Design review of a minibinder against a DinB family protein

The target is a DinB family protein from an Anaerolineales bacterium.

Target sequence: MTRRAMLLDALAATPADVGLLLRRLPAAAAGVRPAADVWSVADVLCHLAVTEGLYRARLQRVVGEERPFLPYIHPDAAGHEAERPLAELIADFAEARAETLVFLRELPPGAWQRRAVHETLGETTFRYLVQGLVDHDTAHLSQLAALLQRRRAAGEGEGG

Starting binder sequence: VSFDDLLMMLIELREALFKRLDEGDEDAAEELWEMAIKVREKLFRRAASGDDDDDDDDDDAAD

Modelled complex:
Amino acid sequence: MTRRAMLLDALAATPADVGLLLRRLPAAAAGVRPAADVWSVADVLCHLAVTEGLYRARLQRVVGEERPFLPYIHPDAAGHEAERPLAELIADFAEARAETLVFLRELPPGAWQRRAVHETLGETTFRYLVQGLVDHDTAHLSQLAALLQRRRAAGEGEGG
Amino acid sequence: VSFDDLLMMLIELREALFKRLDEGDEDAAEELWEMAIKVREKLFRRAASGDDDDDDDDDDAAD
Repeated sequence: MTRRAMLLDALAATPADVGLLLRRLPAAAAGVRPAADVWSVADVLCHLAVTEGLYRARLQRVVGEERPFLPYIHPDAAGHEAERPLAELIADFAEARAETLVFLRELPPGAWQRRAVHETLGETTFRYLVQGLVDHDTAHLSQLAALLQRRRAAGEGEGG
Repeated sequence: VSFDDLLMMLIELREALFKRLDEGDEDAAEELWEMAIKVREKLFRRAASGDDDDDDDDDDAAD
């Protein structure tokens, strides 16, 4: 019960935590990739929104099937080719997360103990899969923070 | 403590919290969770009042 409440609290907080991180980021900076192999803020936000649906579908399978096999999720960087406002990207993720939270909060407590077989983790439970989503959120919060730090190091602090 | 420092602390608290849960240390996890709530509340309060600009040397307005 306490563990479930902490997981749900963390999932619910992530969109607001993203908003706090990005509060001072100019909209024009959201699409800037610091290097060819480094995601922009917009890339991370698009990834979060797209993968949320994939994670939710996976969790729905665990509720609806007995011990389903869960293949590895292959993320796509959606939205790369279209200019989108930063606020829209944040809102898209927040909406996708809200759908996941509606689903999670409607479940009976017993659903959280349901089992699955994950391609890389092996034997797992619904609860551990939800913690995987929380860990995914935290990794991307760190990634966003690193992007912001990198921007500050390269930014207007120079005399020119 | 700068706004950016609090944000990094929040991220670290989130990570540490669930690491303790994985280790079965629920008491430590609950303490970290309570700290994360307090840090987040401070961040929201500072953001709402406009006290979230780390470009200056110090966030304190009073000298």

All structures and binding outcomes described here are computed predictions, and none has been measured in an experiment.

The first step makes the swaps Arg14→Tyr + Asp52→Ile in the starting binder, the initial working design. Arg14, in the first helix, hydrogen-bonds to target Thr14, forms a salt bridge with Asp17 and rests on Leu141. Binder Asp52, in the acidic tail, pairs with target Arg23 and Arg24. The variant is predicted to bind worse and is dropped. It cannot be placed reliably on the target. Both swaps remove a charge that had a partner, so either could be responsible.

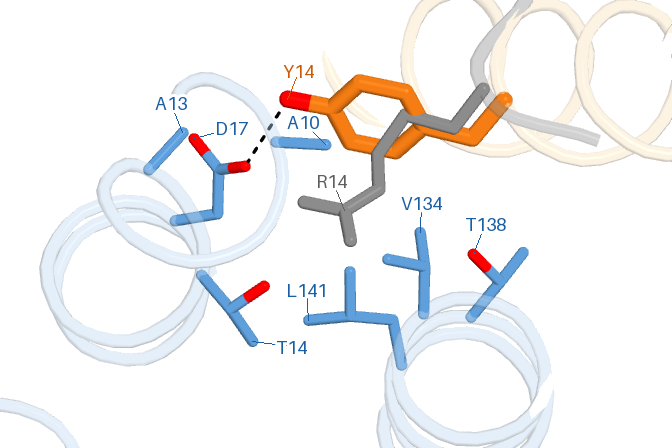
Arg14→Tyr, with the old side chain in gray, the new one in orange, and target residues including Thr14, Asp17 and Leu141 in blue. These views use one predicted model apiece and draw its polar contacts as dashes; a bond that most other predictions lack is treated as absent in the text.

Next comes Ala29→Val + Asp53→Ala. Ala29, in the binder's second helix, only grazes target Met6, while Asp53 in the tail lies against target Arg24 and forms a salt bridge with it. Predicted binding is greatly reduced, and neither swap is kept. No dependable model of the complex emerges. Branched valine suits a helix less well than alanine and the tail loses a charge, but these possible costs cannot be separated.

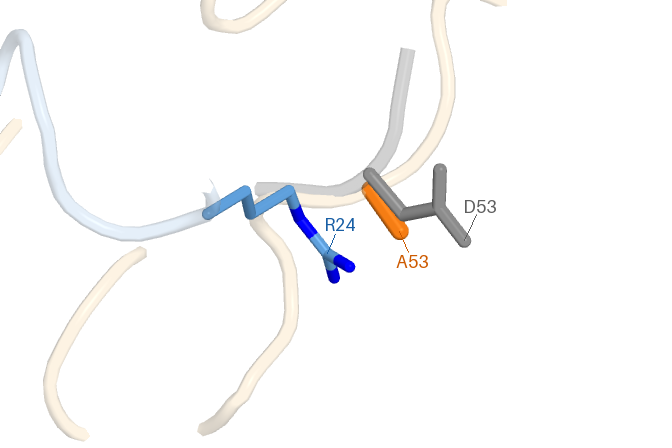
Asp53→Ala beside target Arg24.

Ala29→Lys + Asp53→Tyr changes the same binder positions, again replacing the light touch on target Met6 and the salt bridge to Arg24. This pair is predicted to be very harmful and is set aside. The binder's placement is again uncertain. Position 29 may have little room for a larger residue, although the accompanying tail swap leaves that unproven.

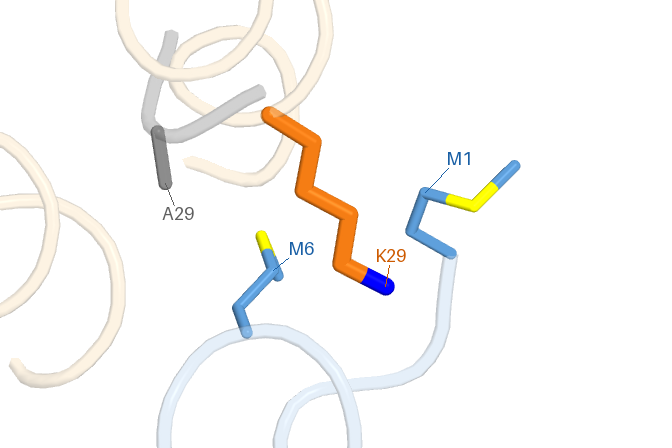
Ala29→Lys near target Met1 and Met6.

The following step is Leu43→Val + Asp53→Gln. Binder Leu43, in the second helix, sits against target Leu20, and binder Asp53 pairs with target Arg24. Predicted binding is essentially unchanged, so the working design stays. Val43 only brushes target Leu20, and Gln53 scarcely reaches target Arg23 and Arg24. Elsewhere, binder Arg14 gains contact with target Ala10 and Thr138, while binder Glu30 and Trp33 let go of target Met6 and Asp9, respectively. The Asp53 salt bridge looks dispensable, which casts suspicion on position 29 in the two preceding steps.

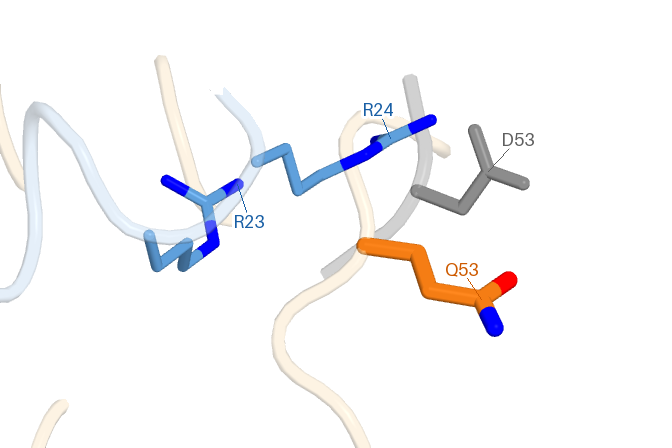
Asp53→Gln with target Arg23 and Arg24.

Arg14→Ser is tried alone, replacing the binder side chain that reaches target Thr14, Asp17 and Leu141. The variant is predicted to bind far worse and is discarded. It has no trustworthy bound arrangement. Serine is probably too short to span that part of the surface, and it offers no positive charge to target Asp17.

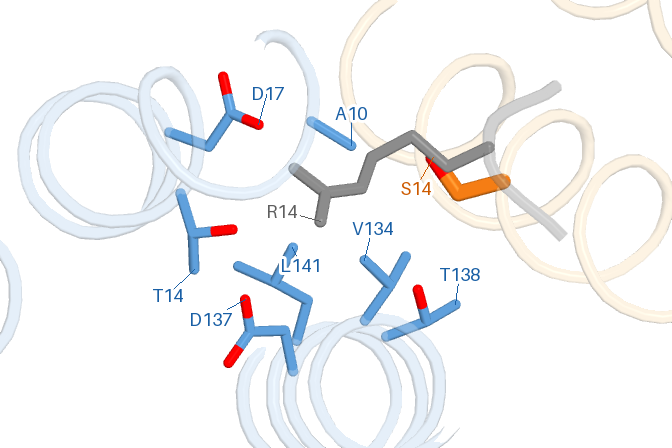
Arg14→Ser among target residues including Thr14, Asp17, Asp137 and Leu141.

Leu10→Lys alters a first-helix residue that makes only glancing contact with target Asp17. Predicted binding is reduced, and the leucine stays. The lysine does form a salt bridge with target Asp17, and binder Arg14 gains one with target Asp137. However, binder Ile11, Arg14 and Leu21 lose their packing against target Ser142, Leu141 and Met6, respectively. The added charge pairs seem not to repay the disturbed fit.

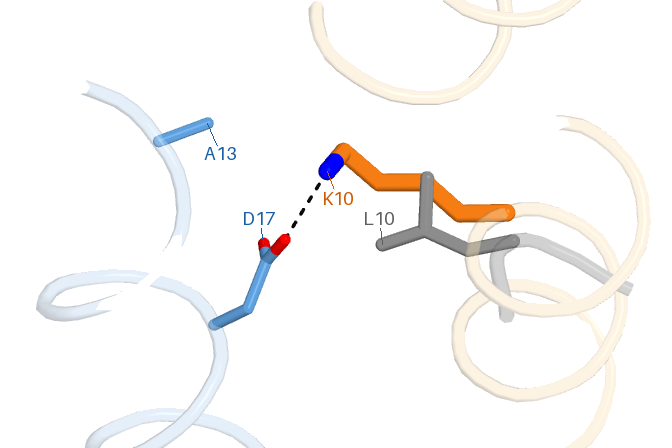
Leu10→Lys next to target Ala13 and Asp17.

Arg40→Ala + Phe44→Leu changes the second helix. Arg40 touches target Ala13 and pairs with Asp17, while binder Phe44 covers target Ala16 and Leu20. Together the swaps are predicted to be very harmful, and both are dropped. The complex is too uncertain for new contacts to be read. Losing the salt bridge, shrinking the nonpolar cover, or both could explain the result.

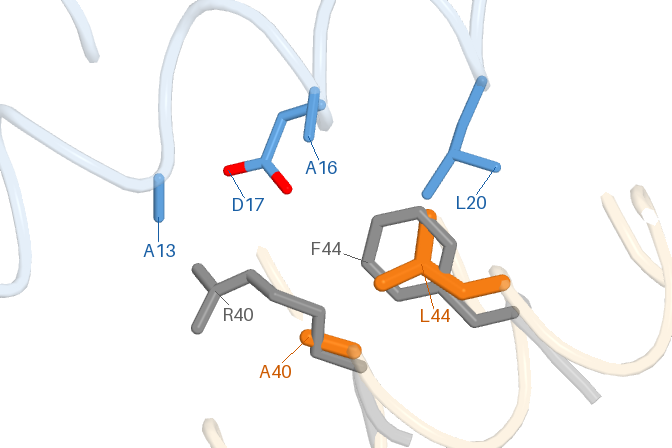
Arg40→Ala + Phe44→Leu facing target Ala13, Ala16, Asp17 and Leu20.

Leu21→Asn acts near the end of the binder's first helix, where leucine lies against target Arg3 and Met6 and makes a backbone hydrogen bond to Arg3. Predicted binding is sharply reduced, so the swap is not adopted. No convincing docked structure results. Short, polar asparagine is likely a poor partner for methionine and the hydrocarbon stretch of arginine, and it is also less favorable in a helix.

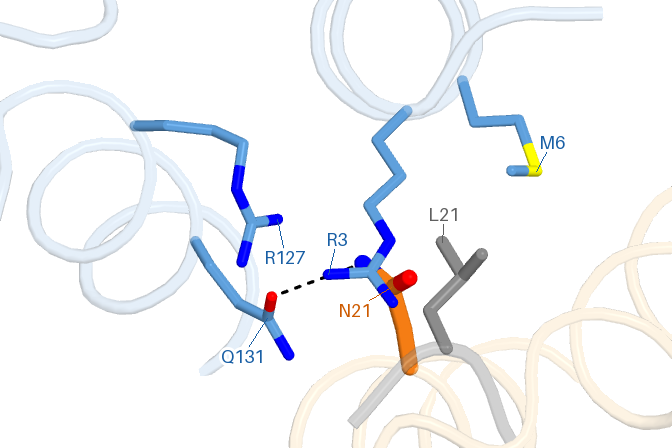
Leu21→Asn with target Arg3, Met6, Arg127 and Gln131.

Glu30→Arg reverses the charge of a second-helix residue that leans on target Met6. This variant is predicted to bind better and becomes the working design. Arg30 keeps the contact with target Met6, and far away binder Asp52 settles against target Arg23. The arginine forms no new salt bridge with the target, so its contacts do not explain the gain.

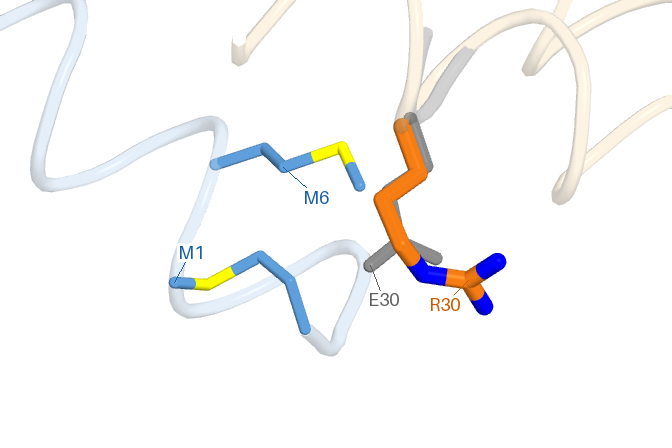
Glu30→Arg near target Met1 and Met6.

With Arg30 in place, Leu7→Met changes a first-helix residue nestled against target Leu20 and Leu21. Predicted binding is improved, and the swap is carried forward. In this model Met7 rests on target Leu21 and binder Phe3 gains contact with target Leu20, while binder Asp52 gives up a backbone hydrogen bond to target Arg23. Flexible, unbranched methionine may let its neighbors fit this nonpolar patch more comfortably.

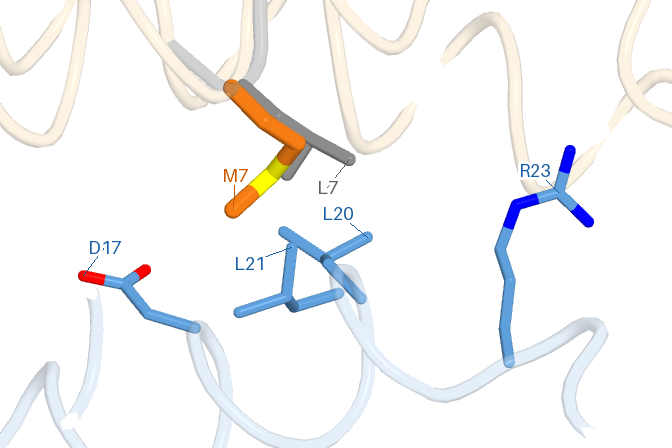
Leu7→Met beside target Asp17, Leu20, Leu21 and Arg23.

Phe3→Trp enlarges the ring at the start of the first helix, where phenylalanine lies across target Leu20 and Arg23. The variant is predicted to bind much worse, and Phe3 is retained. Tryptophan touches the same target residues, so the contacts give no clear cause. Its bulkier double ring may be hard to accommodate here.

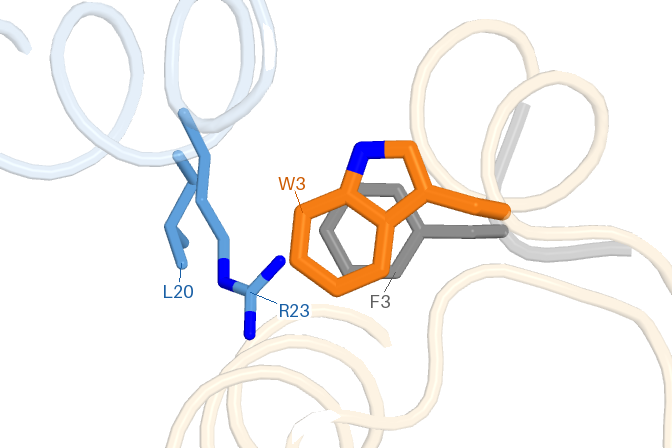
Phe3→Trp against target Leu20 and Arg23.

Ala47→Val adds bulk late in the second helix, where alanine just skims target Leu20 and Arg23. The swap is predicted to be harmless but brings no gain, and it is not kept. Valine stays on the fringe of both residues, although binder Asp52 regains its backbone hydrogen bond to target Arg23. The position seems too peripheral for this small addition to matter.

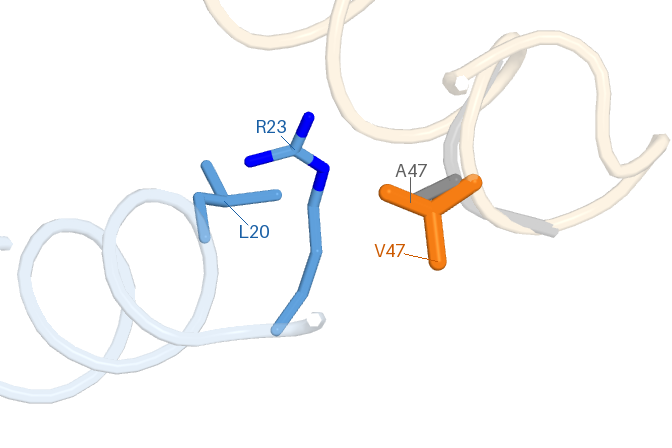
Ala47→Val near target Leu20 and Arg23.

Glu26→Asn replaces an acid early in the second helix that forms a salt bridge with target Arg3. Predicted binding is about the same, and the working design keeps Glu26. Asparagine makes no lasting contact with the target. The salt bridge apparently contributes little, as is common for charge pairs open to water.

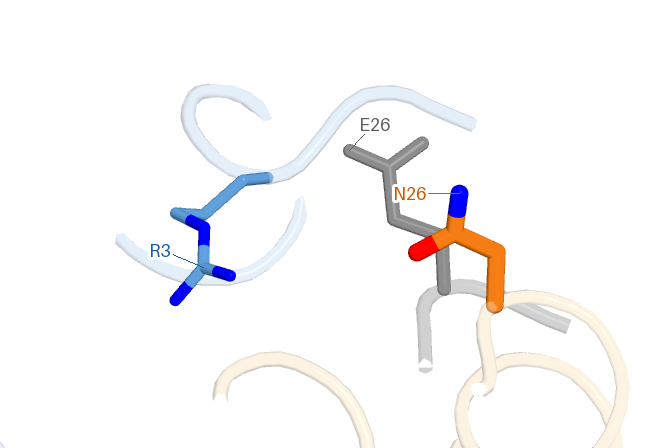
Glu26→Asn with target Arg3.

Phe3→Leu + Ile11→Ala changes two first-helix residues. Phe3 contacts target Leu20 and Arg23, and binder Ile11 fits against target Leu141 and Ser142. Predicted binding is greatly reduced, and the pair is rejected. The binder no longer takes up a well-defined position. Both swaps shrink nonpolar side chains, so lost packing is a plausible cause, though neither can be singled out.

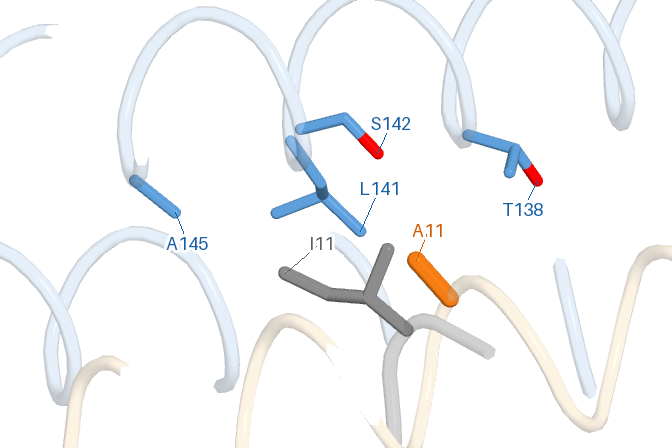
Ile11→Ala facing target Thr138, Leu141, Ser142 and Ala145.

Phe3→Tyr + Leu21→Phe acts at opposite ends of the first helix, where Phe3 meets target Leu20 and Arg23 and binder Leu21 meets target Arg3 and Met6. The combination is predicted to be helpful, and both swaps enter the working design. Tyr3 preserves the ring's contacts and adds a hydrogen bond to the backbone of target Leu20. Phe21 presents a broader nonpolar face to target Arg3 and Met6. Either feature could supply the gain, since neither swap is tested alone.

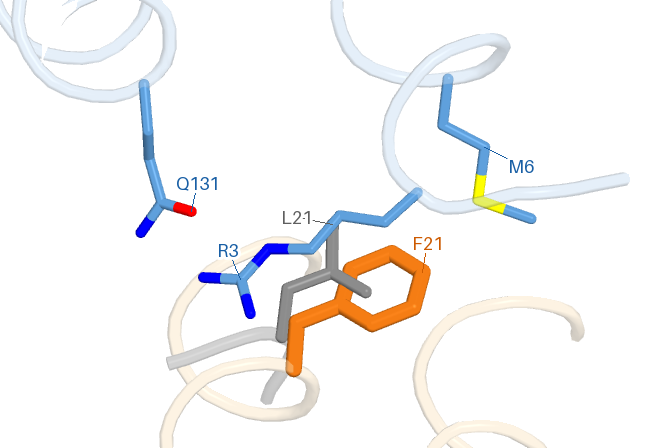
Leu21→Phe with target Arg3, Met6 and Gln131.

Arg14→Lys exchanges one positive residue for another. In the working design, Arg14 hydrogen-bonds to target Thr14, Thr138 and the backbone of Ala10, pairs with Asp17 and Asp137, and rests on Leu141. Predicted binding is effectively unchanged, and arginine stays. Lysine retains only the target Asp17 and Leu141 contacts, while binder Glu15 picks up target Thr138 and Ser142. Taken with the serine and tyrosine variants, this suggests that a long, positive side chain matters more than arginine's full hydrogen-bond network.

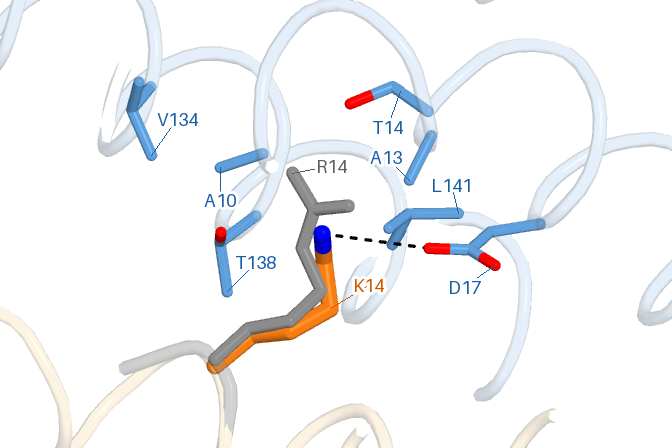
Arg14→Lys among target residues including Thr14, Asp17, Thr138 and Leu141.

Asp4→Pro replaces the residue near the start of the first helix that pairs with target Arg152. The swap is predicted to be very harmful and is left behind. Proline touches target Ala145, Leu148 and Gln149 but cannot make the salt bridge. Despite some added packing nearby, binder Tyr3 and Asp22 lose their hydrogen bonds to target Leu20 and Gln131. Such widespread changes suggest that the helix shifts, perhaps through the missing charge or proline's rigid backbone.

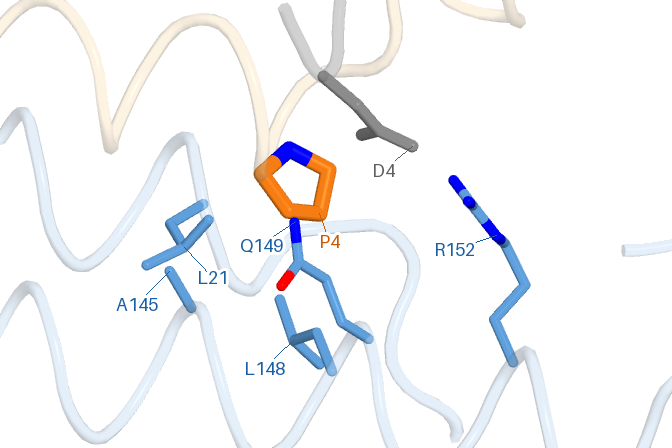
Asp4→Pro near target Leu21, Ala145, Leu148, Gln149 and Arg152.

Met7→Asn changes the binder methionine, which in the current working design contacts both target Leu20 and Leu21. The variant is predicted to bind far worse, so Met7 remains. Its bound position cannot be established with confidence. Leucine and methionine both serve here, which suggests that a short, polar amide fails to cover the target's leucines and finds no hydrogen-bond partner in their side chains.

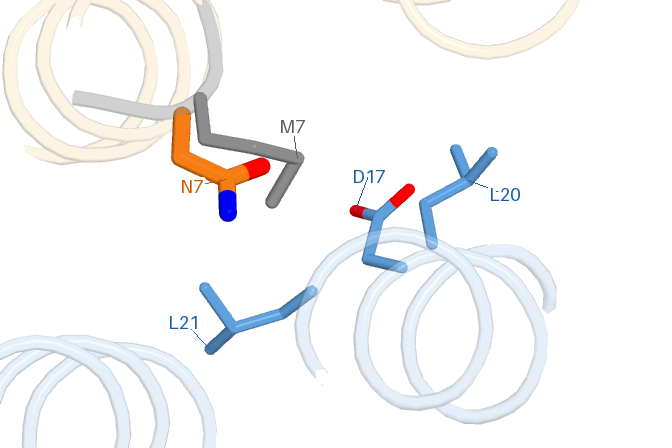
Met7→Asn, laid onto the earlier design's pose, with target Asp17, Leu20 and Leu21.

The best design overall carries Phe3→Tyr + Leu7→Met + Leu21→Phe + Glu30→Arg. It is predicted to bind far better than the starting binder, and its interface is modelled with confidence.

Final binder sequence: VSYDDLMMMLIELREALFKRFDEGDEDAARELWEMAIKVREKLFRRAASGDDDDDDDDDDAAD

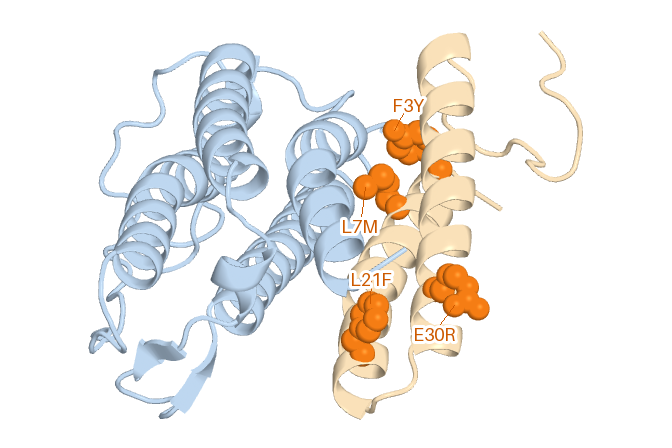
The whole final complex, with the target in pale blue, the binder in pale orange and the side chains that differ from the start as orange spheres.

The predictions favor a binder whose first helix carries most of the interface, with nonpolar contacts on either side of a positive center. Around target Leu20 and Leu21, they favor methionine at binder position 7 and a single aromatic ring at position 3. Against target Arg3 and Met6, binder position 21 needs a sizable nonpolar residue, with Phe21 and Tyr3 supported as an improvement only together. Between these patches, position 14 needs arginine or lysine to reach target Asp17 and Leu141.

Binder Asp4, opposite target Arg152, is worth keeping, as is binder Arg30, though its benefit is unexplained. Paired swaps give less direct support for keeping the binder's small Ala29, its Ile11 against target Leu141, its Arg40 against target Asp17 and its Phe44 over target Leu20. Binder positions 26, 43, 47 and 53 appear to tolerate modest changes.

The predictions disfavor short polar residues at binder positions 7, 14 and 21, tryptophan at 3, proline at 4 and lysine at 10. An extra salt bridge is not expected to help if it disturbs the packing along the first helix.